The target is a cupin domain-containing protein from Micrococcales, annotated as an (S)-ureidoglycine aminohydrolase.

Target sequence: MNQQHHVAALRPLERDLGERSPKPTAVTDGMLEASDSLWGRAGLDVGYWECTPGRFTATRDGYTEICQILSGRVSIEVEGEAPVTLEAGDTLVMPSGWRGVWTVHETVRKLYVIVDDAPAP

Starting minibinder: NLANNPYVQKAVAEFTERAEEAREEYGAKDPEEYRAEYDEIIADARKRFVRKYGEGPLAEAYFGEFLRQVEAALQ

A model of the two together, with the target as the first chain:
Amino acid sequence: MNQQHHVAALRPLERDLGERSPKPTAVTDGMLEASDSLWGRAGLDVGYWECTPGRFTATRDGYTEICQILSGRVSIEVEGEAPVTLEAGDTLVMPSGWRGVWTVHETVRKLYVIVDDAPAP
Amino acid sequence: NLANNPYVQKAVAEFTERAEEAREEYGAKDPEEYRAEYDEIIADARKRFVRKYGEGPLAEAYFGEFLRQVEAALQ
């Protein structure tokens, strides 16, 4: 643990994220998700996530998520804003306090980086 | 079945490894630091279950089974 080592994940679209399971916040029946952590430490979590087509609600309470779509196609709806559609290569940042609805059009895979909020003073 | 849930099983493997690394580094040499590191590791895991399942009884049930399995693995 005293020596710093890098972590590399090659060919992220070929990575097996394991068995899919029902998405708890799904509005649509039959949505399945899987995730696999790549690296983490206190306040940071980096990994991959995938999800099959449908709609689900999402919130980011107490943390910010930075993610990049690796494959698939999704639309993001936030109250009062125009919808945004994301495809491979696109980046989405969901700051702490974010709330929205995801519509997965094609099975999506993303890299995510989750950063916890700083402790309150 | 909580015990056989794939998300729980993956989490147990990851966090047991982190706890074992902390025990190897600090265990008998600095038990207070080991306890602090262990508590921090478990707090991180709890946050993951809350993010996955939402705050409430569902997250608590899955986190509880996770903790039982980690503690069994560490003895």

All structures here are computer models, and every effect on binding is predicted from them rather than measured.

What does R48W do to the binder, whose R48 in helix 2 forms a salt bridge with target D45?

Prediction: Computed binding goes down, and the starting design remains the baseline. The variant has no reliable placement on the target. Tryptophan is bulky and neutral, so losing the charge pair is a likely cause.

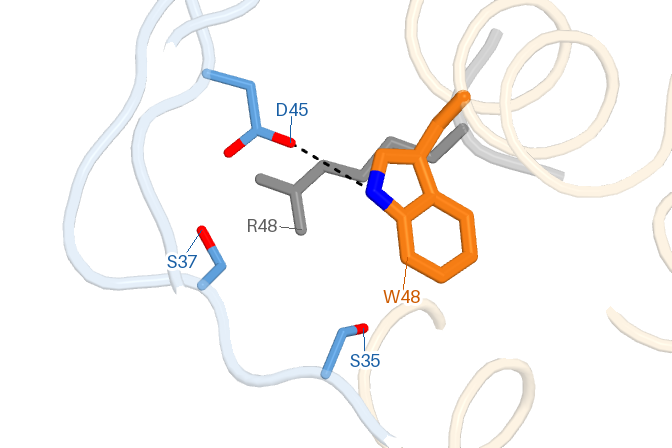
R48W near target S35, S37 and D45, with the old side chain gray, the new one orange and target residues blue. The close-ups each come from a single predicted structure, whose polar contacts are dashed; the text counts only contacts that most of the models share.

How does E40S/R48N/R51D fare? In helix 2, binder E40 rests on target A42, R48 pairs with target D45, and R51 bridges to target D45 and D116 while lying against Y63 and I114.

Prediction: The combination is damaging, and its docking is uncertain. Removing two positive charges and adding a negative one probably suits this acidic patch poorly, though no edit is isolated.

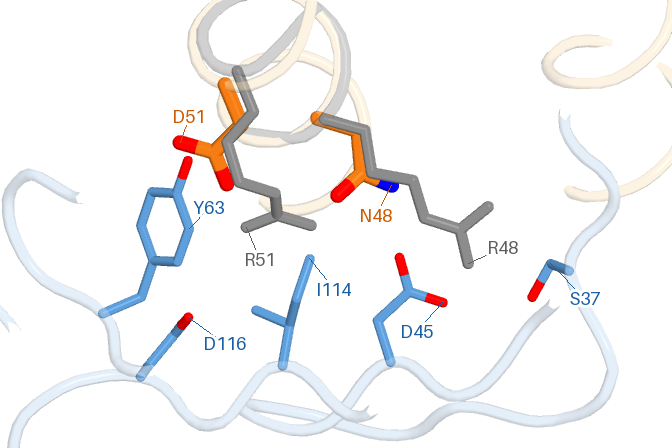
R51D and R48N overlaid on the baseline pose, with target S37, D45, Y63, I114 and D116.

What about R51Y alone, which puts an aromatic ring where arginine meets target D45, D116, Y63 and I114?

Prediction: Computed binding drops, and no dependable pose emerges. Tyrosine could plausibly lie against the hydrophobic pair, but it offers the aspartates no positive charge.

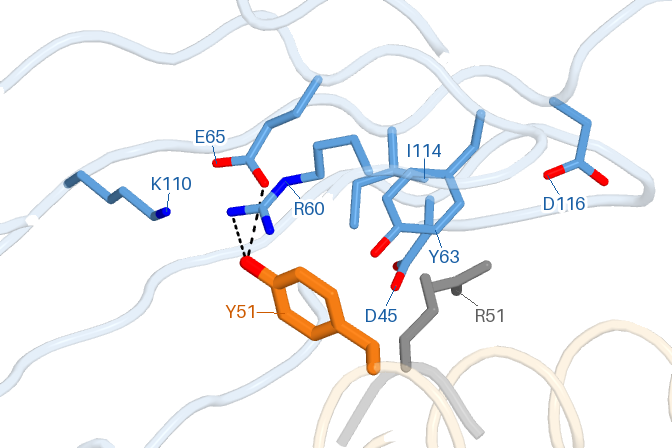
R51Y among target D45, R60, Y63, I114 and D116.

What follows from G54E, at a binder loop glycine with no lasting target contact?

Prediction: Computed binding goes up, and this design becomes the baseline. E54 settles against target T25, and binder K52 gains hydrogen bonds to target S21 and the P22 backbone. Binder K10 trades its bonds to the target's L17 and S35 backbone for packing against D36, while binder D44 no longer crowds the like-charged target D116. The new side chain may anchor the loop and help seat neighbouring helix 2.

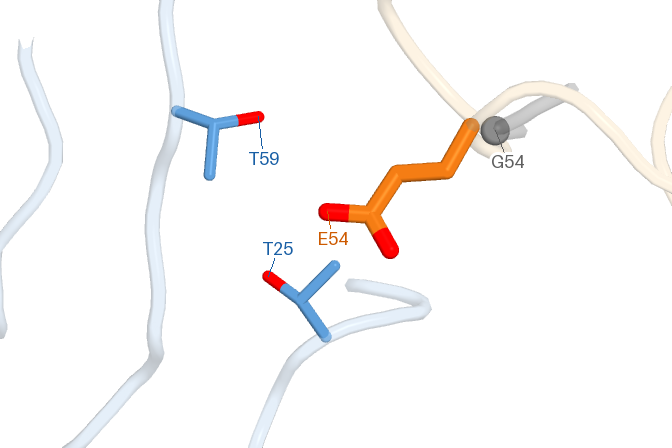
G54E beside target T25 and T59.

How does R51H compare, given that binder R51 now pairs with target D45 and leans on Y63 and I114?

Prediction: The edit is damaging. H51 keeps the packing and hydrogen-bonds to target D116, but the salt bridge disappears, and binder K52 loses target S21, P22 and P24. Histidine is short and mostly neutral, again suggesting that this position needs reach and positive charge.

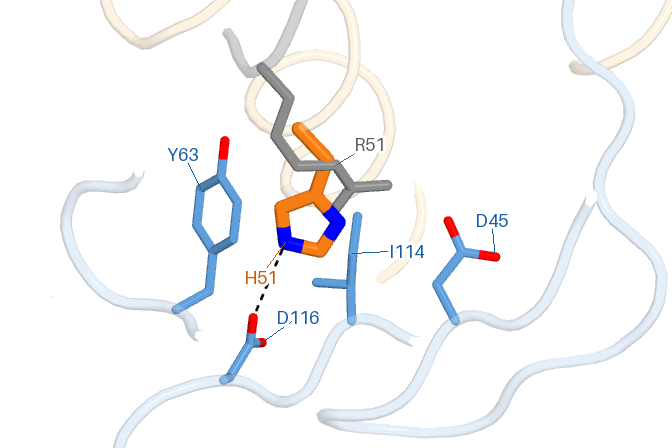
R51H with target D45, Y63, I114 and D116.

What happens with P6G/E14M/E54Q? Binder P6 sits against target E19 and S21, E14 grazes target S37, and E54 rests on target T25.

Prediction: Computed binding falls steeply. The binder shifts, with M14 against target S37 and Q54 still on target T25, but G6 has no steady partner and K52 loses its hydrogen bonds. A looser helix 1 or the missing charge at position 54 could contribute.

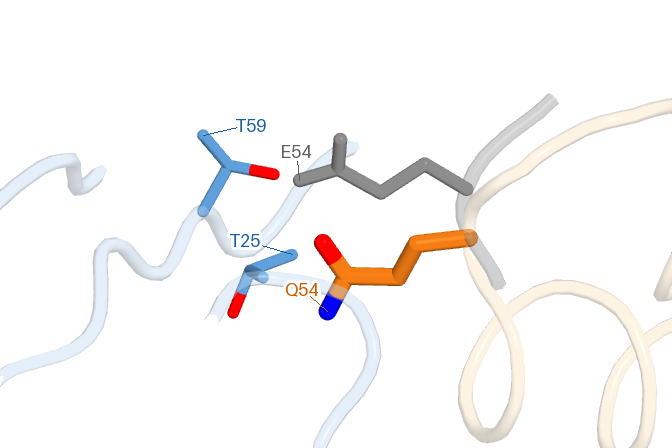
E54Q beside target T25 and T59.

Where does K10N/R48H/Y53I lead? Binder K10 pairs with target D36, R48 bonds to target S37 and D45, and Y53 lies on target P24.

Prediction: Computed binding goes down. I53 still meets target P24, but N10 and H48 disengage, and the binder moves so that its Y7 reaches target S21, P24 and E33. These gains apparently do not make up for the lost salt bridges.

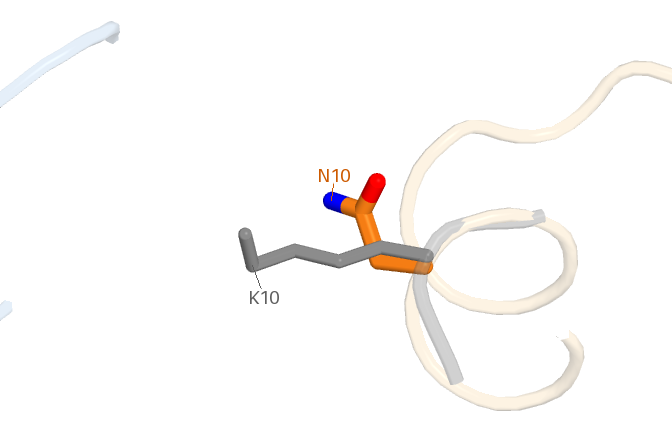
K10N, with the old binder overlaid on the new pose and no target residue near enough to draw.

What is the effect of K10R/R51E/K52H? Binder K10 pairs with target D36, R51 meets target D45, Y63 and I114, and K52 bridges to target E33 while touching S21, P22 and P24.

Prediction: This set is severely damaging, leaving no trustworthy pose. An acid near target D45 and a mostly neutral ring near target E33 probably spoil the charge match.

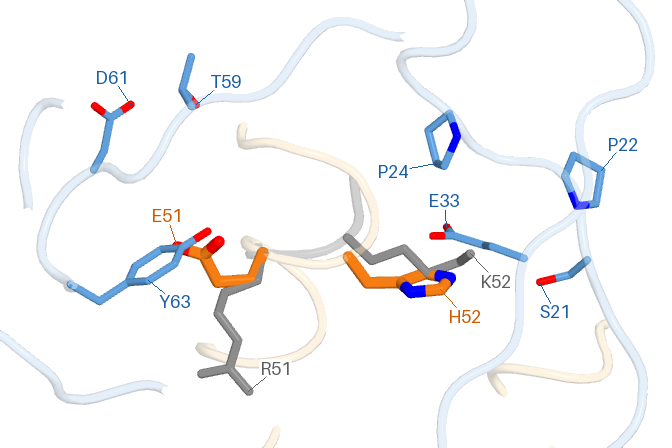
K52H and R51E overlaid on the baseline pose, with target S21, P22, P24, E33 and Y63.

How does the binder respond to Y7I/R48T/E54G? Its Y7 brushes target S21 and S35, R48 bonds to target S37 and D45, and E54 contacts target T25.

Prediction: Computed binding goes far down, and the binder cannot be placed with confidence. Threonine cannot form the arginine's salt bridge and glycine removes the loop's side chain, so separate anchors may be lost together.

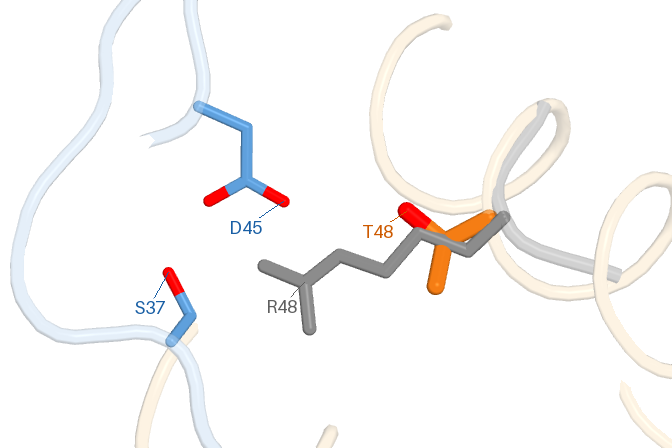
R48T near target S37 and D45.

What does K10R/R51D/K52Y do, at binder positions whose salt bridges go to target D36, D45 and E33 respectively?

Prediction: It is highly damaging, with no clear binding geometry. As with K10R/R51E/K52H, losing adjacent positive charges in helix 2 is a plausible cause. K10R preserves charge, but its own effect cannot be separated out.

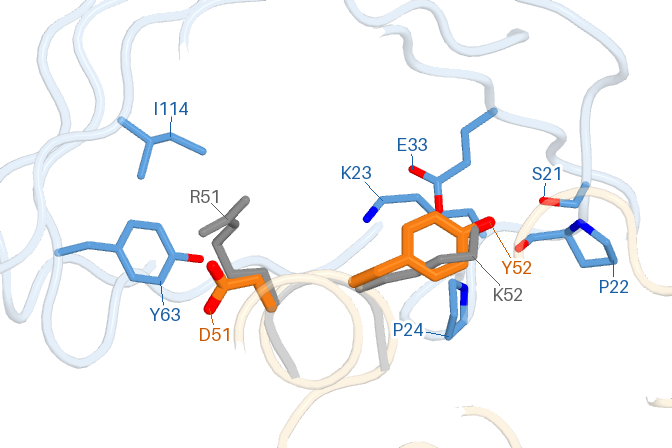
K52Y and R51D overlaid on the baseline pose, with target S21, P24, E33, Y63 and I114.

What comes of P6R/E40N, where binder P6 nestles against target E19 and S21 and binder E40 only skims target A42?

Prediction: Computed binding drops sharply, and the pose is unresolved. Arginine might seem a match for target E19, but compact, rigid proline may fit this end of helix 1 better. E40N could also contribute.

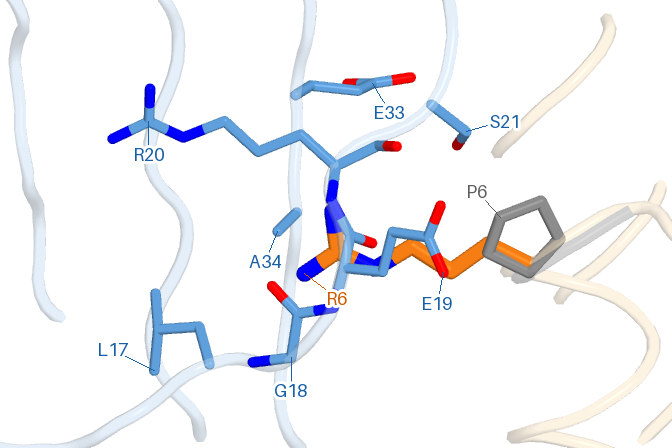
P6R overlaid on the baseline pose, near target L17, E19, S21 and E33.

How does E14Q/K52N turn out? Binder E14 lightly touches target S37, and K52 engages target S21, P22, P24 and E33.

Prediction: The pair is damaging. Q14 gains a hydrogen bond to target S37 as binder R48 loses its own, and N52 only grazes target P24 and E33. Asparagine likely lacks the length and charge to stand in for lysine.

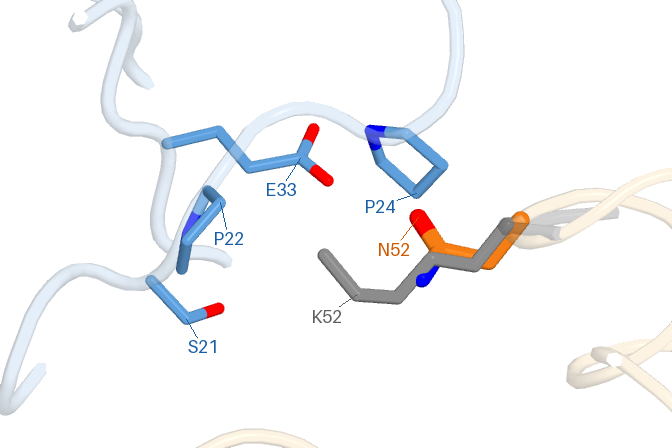
K52N with target S21, P22, P24 and E33.

What if E54A alone puts a methyl group where the binder's glutamate meets target T25?

Prediction: Computed binding plunges, and no reliable pose remains. Alanine may be too short to anchor the loop while also lacking the backbone freedom of the original glycine, which does allow a docked pose.

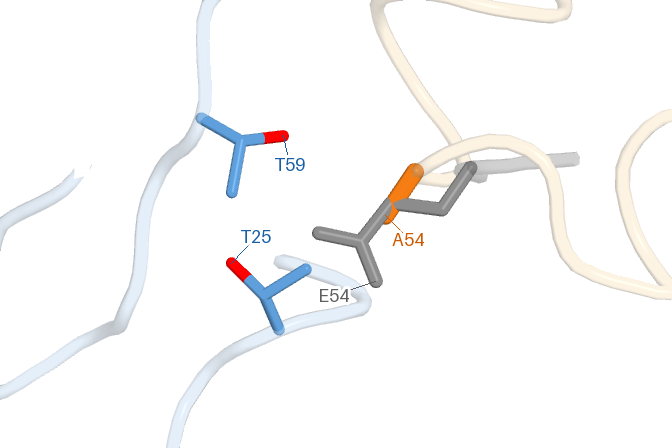
E54A beside target T25 and T59.

What does K52Y do by itself, replacing the binder lysine that contacts target S21, P22, P24 and E33?

Prediction: Computed binding goes down. Y52 lies against target E33 and S35 without the lysine's salt bridge or hydrogen bonds. Although binder R51 regains target D116 and binder L58 reaches target P24, the lysine's polar network seems to be worth more.

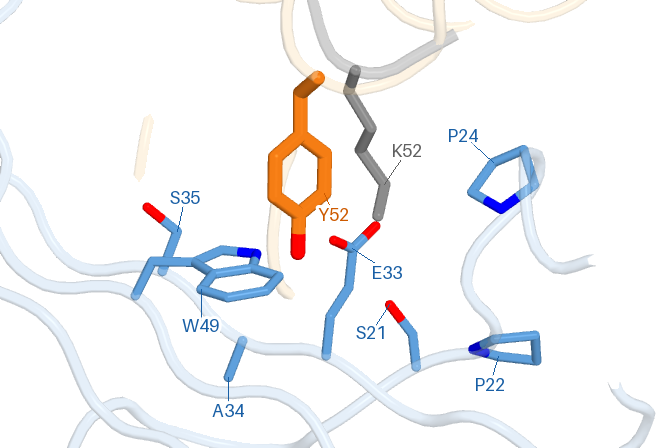
K52Y among target S21, P22, P24, E33 and S35.

And E14Q/K52G, which changes the binder glutamate near target S37 along with the lysine spanning target E33 and the S21 loop?

Prediction: The design is predicted to be severely damaging to binding, and its placement is uncertain. It differs from E14Q/K52N only at position 52, so glycine accounts for the extra loss, perhaps by removing the remaining contact and loosening helix 2.

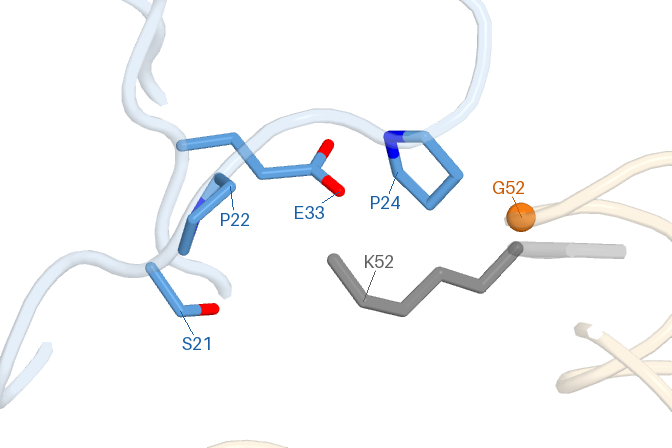
K52G with target S21, P22, P24 and E33.

What results from Y7F/R18W/A72E? Binder Y7 brushes target S21 and S35, while binder R18 in helix 1 and A72 in helix 3 have no steady target partner.

Prediction: The edits are advantageous together, and all three join G54E in the baseline. F7 keeps the same faint contacts, and W18 and E72 stay off the target. Binder E14 ends up near the like-charged target D36, so the contacts do not explain the gain.

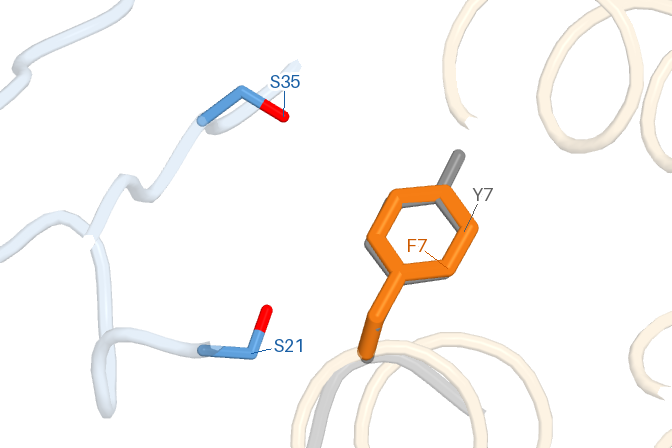
Y7F near target S21 and S35.

How does E40Q/E54A behave on this baseline, where binder E40 skims target A42 and E54 rests on target T25?

Prediction: Computed binding goes down steeply, with no convincing pose. This echoes E54A alone, making the shortened loop side chain the likelier cause, though E40Q is not tested separately.

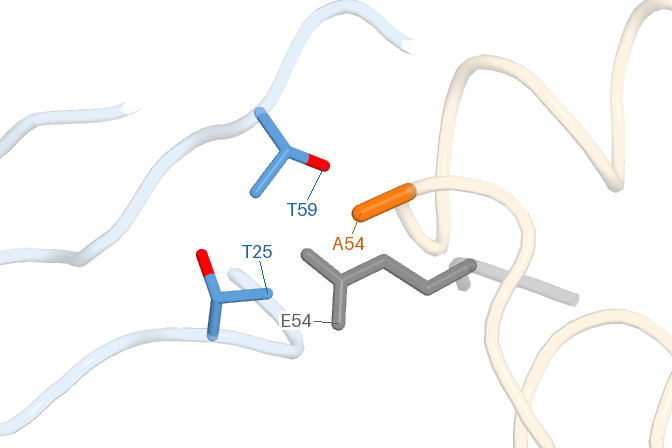
E54A with target T25 and T59.

What about E20R/E55D, in the binder's helix 1 and loop, where neither original residue keeps a target contact?

Prediction: Computed binding rises, and both edits are kept. Neither new residue engages the target, but binder E54 gains a hydrogen bond to the backbone of target T59. The shorter neighbour D55 may adjust the loop, although the credit cannot be divided between the edits.

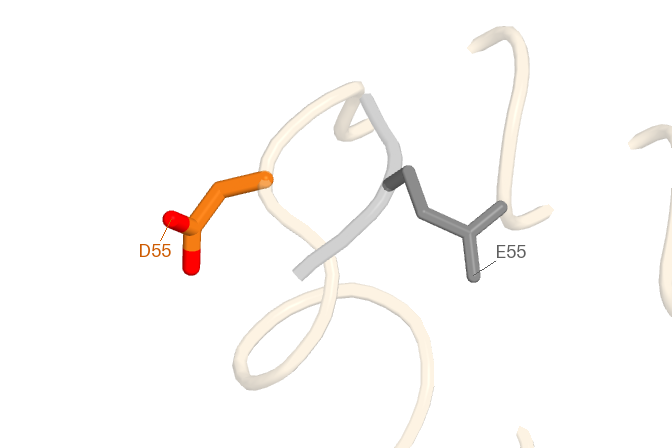
E55D, with the old binder overlaid on the new pose and no target residue near enough to draw.

The best design overall carries Y7F/R18W/E20R/G54E/E55D/A72E, with a confidently modelled interface and computed binding far above that of the start.

Final sequence: NLANNPFVQKAVAEFTEWAREAREEYGAKDPEEYRAEYDEIIADARKRFVRKYEDGPLAEAYFGEFLRQVEEALQ

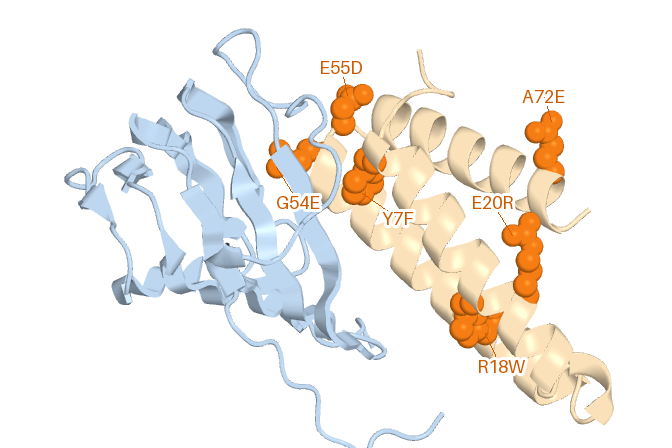
The final complex, with the target pale blue, the binder pale orange and side chains changed from the start as orange spheres.

For this target, the predictions favor long, positive binder side chains facing its acids. R48 and R51 pair with target D45, and R51 also lies against target Y63 and I114. K52 links target E33 with the loop bearing S21, P22 and P24. Binder K10 and K47 add salt bridges to target D36 and D116, though neither is tested alone.

The predictions also favor glutamate at binder position 54, which ends up against target T25, A58 and T59 and hydrogen-bonded to T59. Compact P6 and aromatic Y53 supply further binder packing, but are edited only in combinations.

The edits to avoid are aromatic, neutral or acidic replacements within the binder's R48, R51 and K52 cluster, and a shortened side chain at position 54. Every predicted gain comes from keeping that cluster and editing positions that previously had little or no target contact.